A nanobody against a DUF2190 family protein

The target is a DUF2190 family protein. Its site is a patch of strands and adjoining loops, where hydrophobic side chains and accessible backbone sit among threonines and acidic residues.

Target sequence: MIRTGNEKLDSRTLLLPVASGESITEATMVAIGADGYAVPATAAAGLIVAGVAMEPADNSGGEAGDMQVLVRRGAFVFDNSATVANAVKKTDILKTCYIEDSVTVSMSSTGSSPAGTVLAVDDDGVTVEFNQPTMPATNN

Starting nanobody: QLQLVESGGGLVQAGGSMRLSCAASRNIENDVVGWHRQAPGKQRELVAKIFEGVTTYADSVKGRFTISRDNTKNTVYLQMNSLKVEDTAVYYCAARSGAFPPAYWGQGTQVTVSS

Backbone model:
Amino acid sequence: MIRTGNEKLDSRTLLLPVASGESITEATMVAIGADGYAVPATAAAGLIVAGVAMEPADNSGGEAGDMQVLVRRGAFVFDNSATVANAVKKTDILKTCYIEDSVTVSMSSTGSSPAGTVLAVDDDGVTVEFNQPTMPATNN
Amino acid sequence: QLQLVESGGGLVQAGGSMRLSCAASRNIENDVVGWHRQAPGKQRELVAKIFEGVTTYADSVKGRFTISRDNTKNTVYLQMNSLKVEDTAVYYCAARSGAFPPAYWGQGTQVTVSS
């Protein structure tokens, strides 16, 4: 990984190698698995959410890294869980929500990984911010 | 730009069946598409949604309603069986390109279930 001082993409954009056999759909949540490759976000432990895919990346027939996916961080709207007990509520604003699937978030951490920070809950869904703790990577 | 046009609503007796259609102006195979409903005096609620073959249902309709998609016709359907008076509402189709705002909404179609 090289940080050059030239902004190749804006500070919220990543280009990630895709895991073998995976297909990533544009506008869906992307996570990084334990081996460091991008996968569709699923309700599984041990994932690190990278952000939202800005374009499709189909590696279903390839080896790890044969395809790359352009991922953007920031804030995006996801579906709320249809399971009432797991639904994100307005009282959860500024709390961590969790992956339910690549287009859905919930408040259930069971068997899942953090998705991001809840910013809003409304009829269109849940606005989730993907964590931006250090901007830029050089700490300037 | 996405346009959604609902059809198939109307009057039906309790216990009956009805199928709603949502025709899209473009291919929606990669969109999250849902049916929502709003009864008089109530908030709009999700009824069913479909994304990449995975379907989700509100508890109140599970086992009675089925959402499906025909990508060759850019159309999403809601098959409603065993209808109850409580299902009376305006039904809206909505679609969103994953996490990309905005969501697009149809004009709605009235479903009235008579006892």

Numbering runs sequentially along each chain, not by an antibody scheme. All structures here, and all verdicts on whether a change helps or hurts binding, are computed rather than measured.

At the start, the nanobody's CDR3 sets A99 and F100 into the hydrophobic patch around target V52, M54, F76 and F78. Binder K49 in CDR2 and R96 in CDR3 both form salt bridges with target D79. Binder V32 and F51 rest against target V103, while binder N30, F51 and E52 gather around target T25.

We begin with G98Y in CDR3, and predicted affinity decreases sharply. The glycine only grazes target A27, V77 and V103, but with tyrosine the nanobody cannot be placed reliably. A glycine with so little contact may still lie too close to the target, or in too tight a turn, to accept a ring.

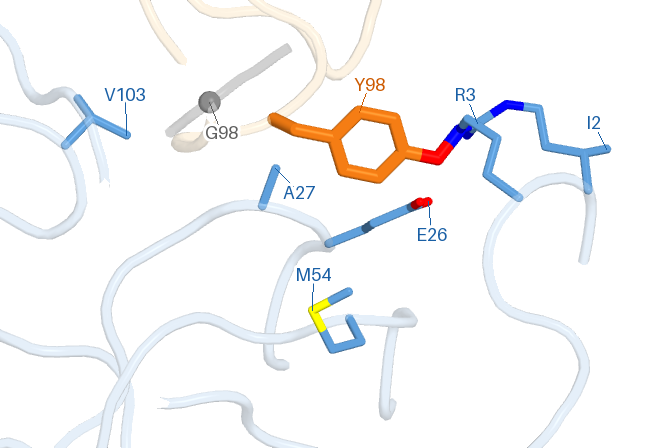
G98Y near target E26, A27, M54 and V103, with the old side chain in gray, the new one in orange and target residues in blue. Here and below, any dashes link polar atoms that lie close in one sampled model; the text counts only contacts that most of the models share.

R96Q, again on the starting design, is predicted to be very damaging. The arginine pairs with target D79 and hydrogen bonds to the backbone of target V77, whereas the variant has no convincing binding mode. Glutamine is shorter and neutral, so it probably cannot serve both partners.

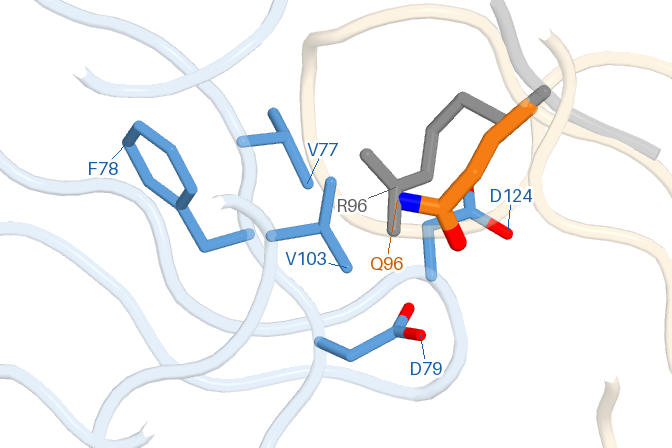
R96Q laid onto the earlier design's pose, with target V77, F78 and D79.

The next step, Y57W/G98Y, is far inferior to the start by the score. Binder Y57 in CDR2 only brushes target A82, G98 has its same light contacts, and no dependable complex emerges once both are enlarged. G98Y was enough to do this alone, so we learn little about the tryptophan.

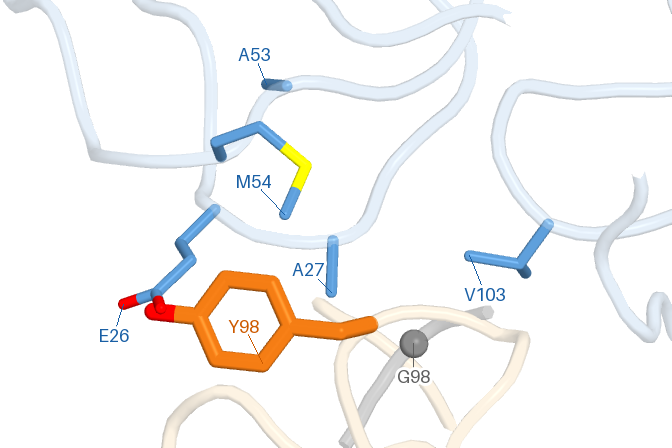
G98Y from the double variant, laid onto the earlier design's pose near target E26, A27, M54 and V103.

With K49N in CDR2, predicted affinity is much lower. The lysine lies against target D79, forms a salt bridge with it and hydrogen bonds to target T104. Asparagine has neither its charge nor its reach, a likely reason why the variant's position is uncertain.

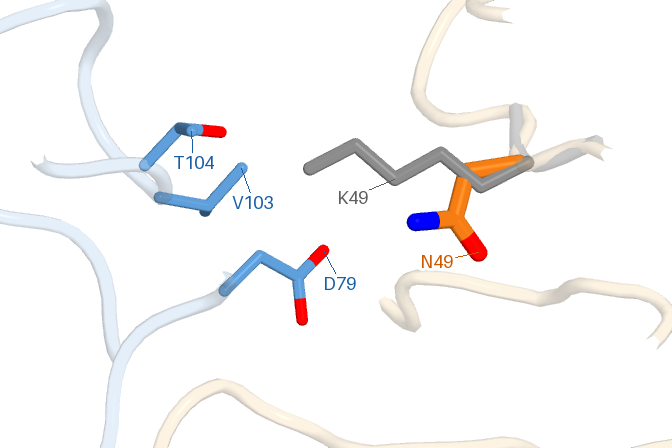
K49N laid onto the earlier design's pose, with target D79, V103 and T104.

K49H, at the same position, also ranks far below the start by the score. Again, a trustworthy pose is missing. Histidine can hydrogen bond, but it is mostly neutral and less flexible than lysine. Together, these substitutions suggest that target D79 calls for a positive charge on a long arm.

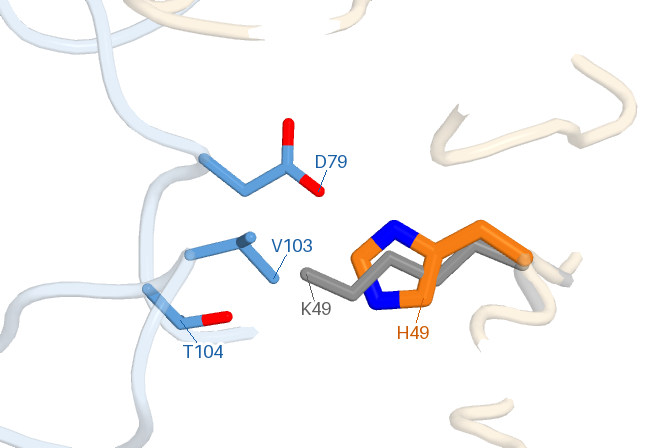
K49H laid onto the earlier design's pose, beside target D79, V103 and T104.

E52D shortens a CDR2 side chain, and predicted affinity increases. The glutamate hydrogen bonds to target T25, which the aspartate hardly reaches, so the local contact does not explain the gain. Elsewhere, binder A99 adds a backbone hydrogen bond with target V77, and binder A103 and W105 settle against target D124 and D123, respectively. The nanobody may be seated a little differently. This becomes the best design so far.

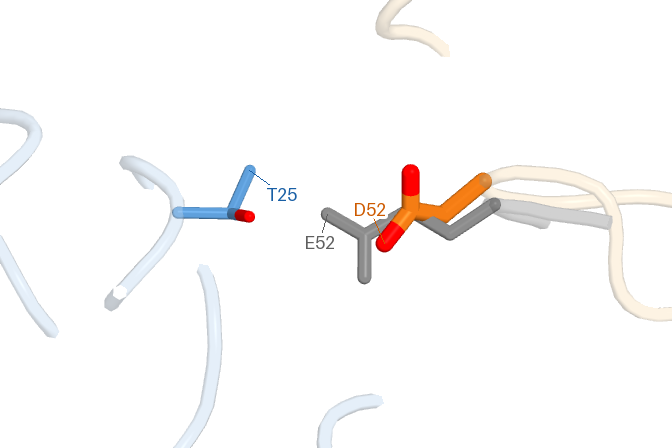
E52D beside target T25.

On that background, V32R/G98V makes predicted affinity much lower. Binder V32 in CDR1 had leaned on target V103, with G98 skimming target A27 and V77, and the variant finds no reliable placement. Arginine could disrupt a small hydrophobic contact, or the branched valine could crowd CDR3, but this step cannot separate the two.

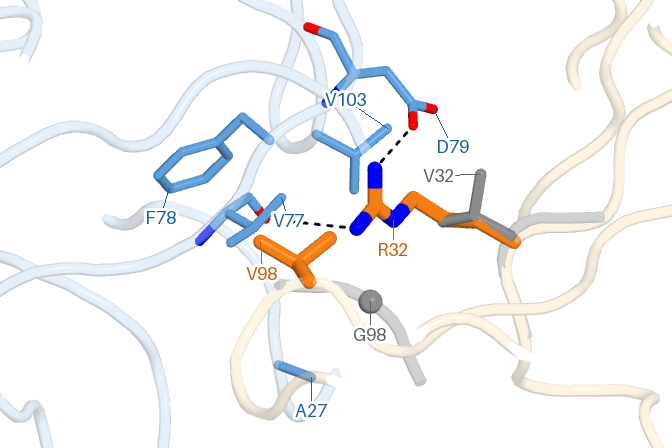
V32R/G98V with target A27, V77, F78, D79 and V103.

F100M in CDR3 is predicted to be severely damaging relative to the E52D design. The phenylalanine spreads across target A27, V52, M54 and F76, while the methionine variant yields no credible complex. Hydrophobicity alone seems insufficient, and the breadth and rigidity of the ring probably matter.

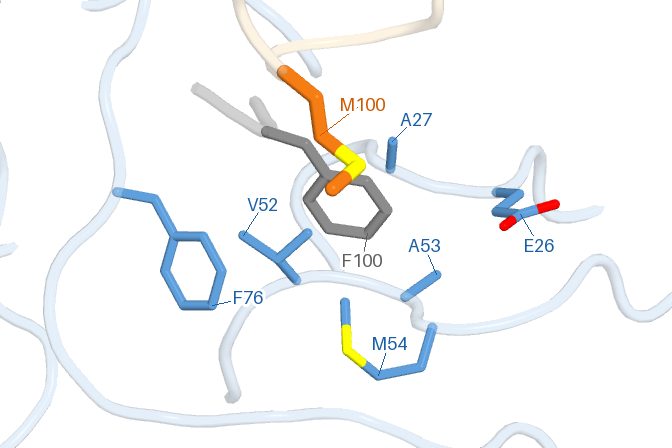
F100M among target A27, V52, M54 and F76.

Next comes S97K, also in CDR3, and predicted affinity is higher. The serine makes only glancing contact with target A27. Lysine extends along target E26 and forms a salt bridge with it, apparently making use of an acid that serine could not reach. The best design so far now carries E52D/S97K.

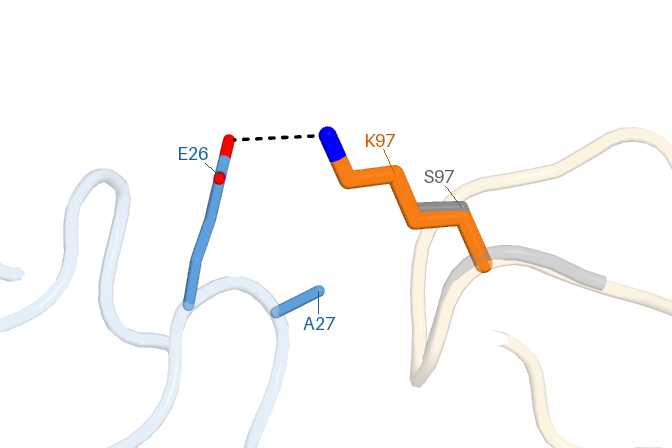
S97K with target E26 and A27.

The CDR2 pair D52E/V54K is superior to that design by the score. The restored glutamate hydrogen bonds to target T25 and lies against it. Binder V54 had no stable partner, whereas lysine reaches target D101 for a salt bridge. That new charge pair is an attractive explanation, though neither substitution is tested alone on this background. Both are kept, leaving V54K/S97K as the best design so far.

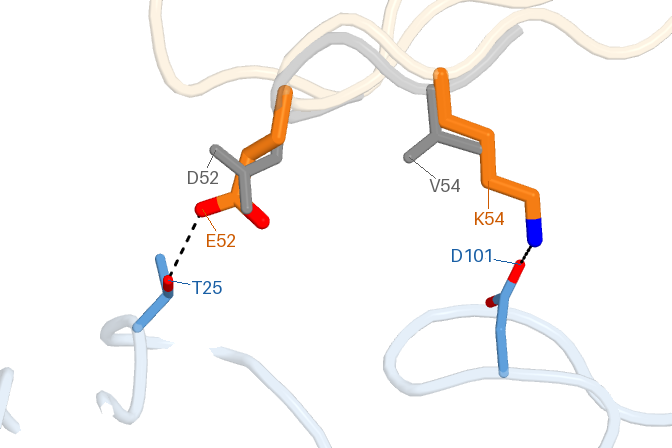
D52E/V54K with target T25 and D101.

With P102G in CDR3, predicted affinity decreases. Neither residue keeps steady contact with the target, yet binder R44 loses its packing against target D123, as does binder A103 against target D124. Proline restricts the backbone and glycine frees it, so the proline may help by holding the loop in shape.

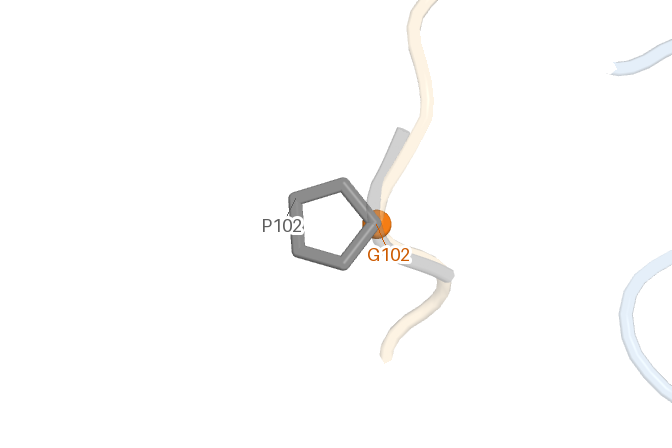
P102G, with no target residue close enough to be drawn.

E52N/A103H is inferior by the score to the best design so far. Asparagine keeps the hydrogen bond to target T25 but loses the packing there. Histidine stays against target D124 and adds a hydrogen bond to its backbone. Meanwhile, binder R96 and A99 lose their hydrogen bonds to the backbone of target V77, and R96 no longer rests on that residue. A peripheral bond seems to be traded for central ones, although either substitution could be responsible.

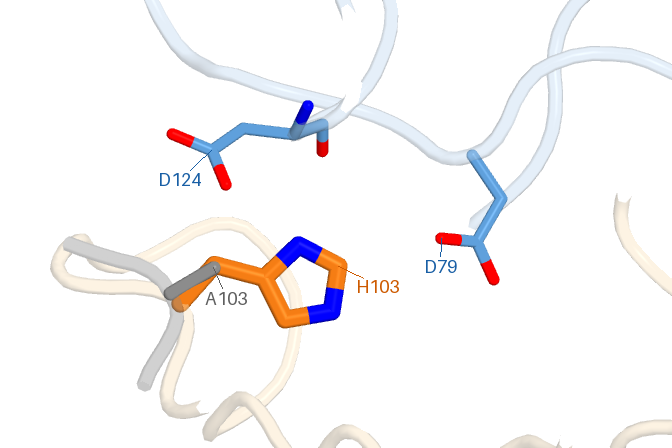
A103H from the double variant, with target D79 and D124.

A99W in CDR3 brings a large decrease in predicted affinity. The alanine makes backbone-to-backbone hydrogen bonds with target A27 and V77 and tucks against target V52 and F78. With tryptophan, the nanobody has no well-defined position. Such a close backbone approach probably leaves room for a methyl group but not for an indole.

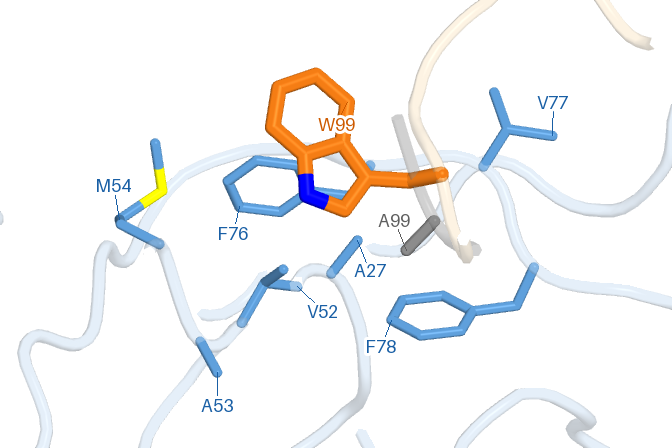
A99W among target A27, V52, F76, V77 and F78.

The substitution A103E is predicted to be damaging. Alanine sits against target D124, while glutamate holds no lasting contact, plausibly because target D123 and D124 repel it. Packing is also lost between binder R44 and target D123, binder K49 and target D79, and binder E52 and target T25. Binder F51 gains contact with target T25, and binder D59 a hydrogen bond to the backbone of target V84, but these evidently do not compensate.

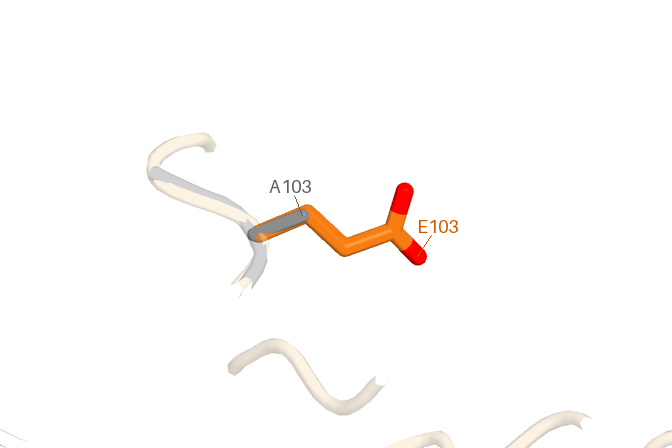
A103E with the old binder laid onto the new pose and no target residue near enough to be drawn.

For K54H/A99W, predicted affinity is far lower than for the best design so far. The step replaces both the lysine paired with target D101 and the alanine fitted against target V52 and F78, and the complex can no longer be modelled with confidence. A99W does that by itself, so the effect of the histidine remains unknown.

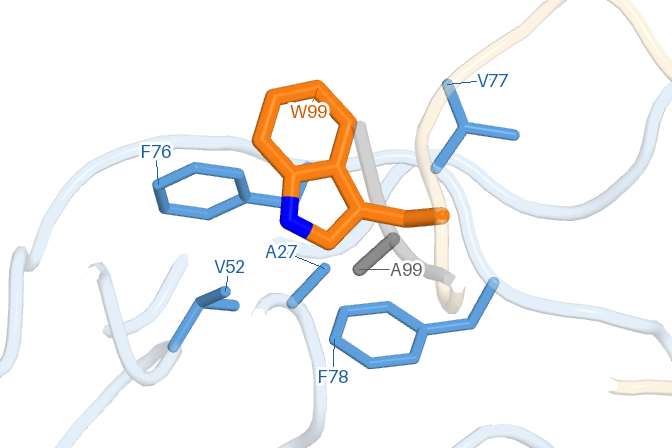
A99W from the double variant, with target A27, V52, F76, V77 and F78.

The best design overall is V54K/S97K, with position 52 back at its original glutamate. Its interface is confidently modelled, and its predicted affinity is much higher than that of the start.

Final nanobody: QLQLVESGGGLVQAGGSMRLSCAASRNIENDVVGWHRQAPGKQRELVAKIFEGKTTYADSVKGRFTISRDNTKNTVYLQMNSLKVEDTAVYYCAARKGAFPPAYWGQGTQVTVSS

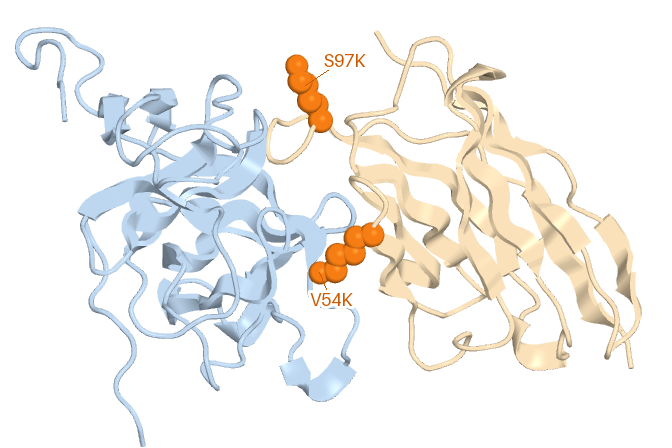
The whole final complex, with the target in pale blue, the binder in pale orange and the V54K/S97K side chains as orange spheres.

Against this target, the predictions favor a closely fitted CDR3: glycine at 98, a small residue at 99 whose backbone can pair with target A27 and V77, and an aromatic ring at 100 over target V52, M54 and F76. Proline is preferred to glycine at 102, and alanine suits 103 beside target D124. Hydrophobic binder V32 and F51 cover target V103, though neither was varied alone. At binder position 52, both glutamate and aspartate appear in improved designs.

Around that core, the predictions favor long, positive side chains facing the target's acids: binder K49 and R96 at target D79, binder K97 at target E26, and binder K54 at target D101. They argue against bulk at binder positions 98 and 99, a flexible chain in place of the ring at 100, shorter neutral residues at 49 and 96, a looser backbone at 102, and a negative charge at 103.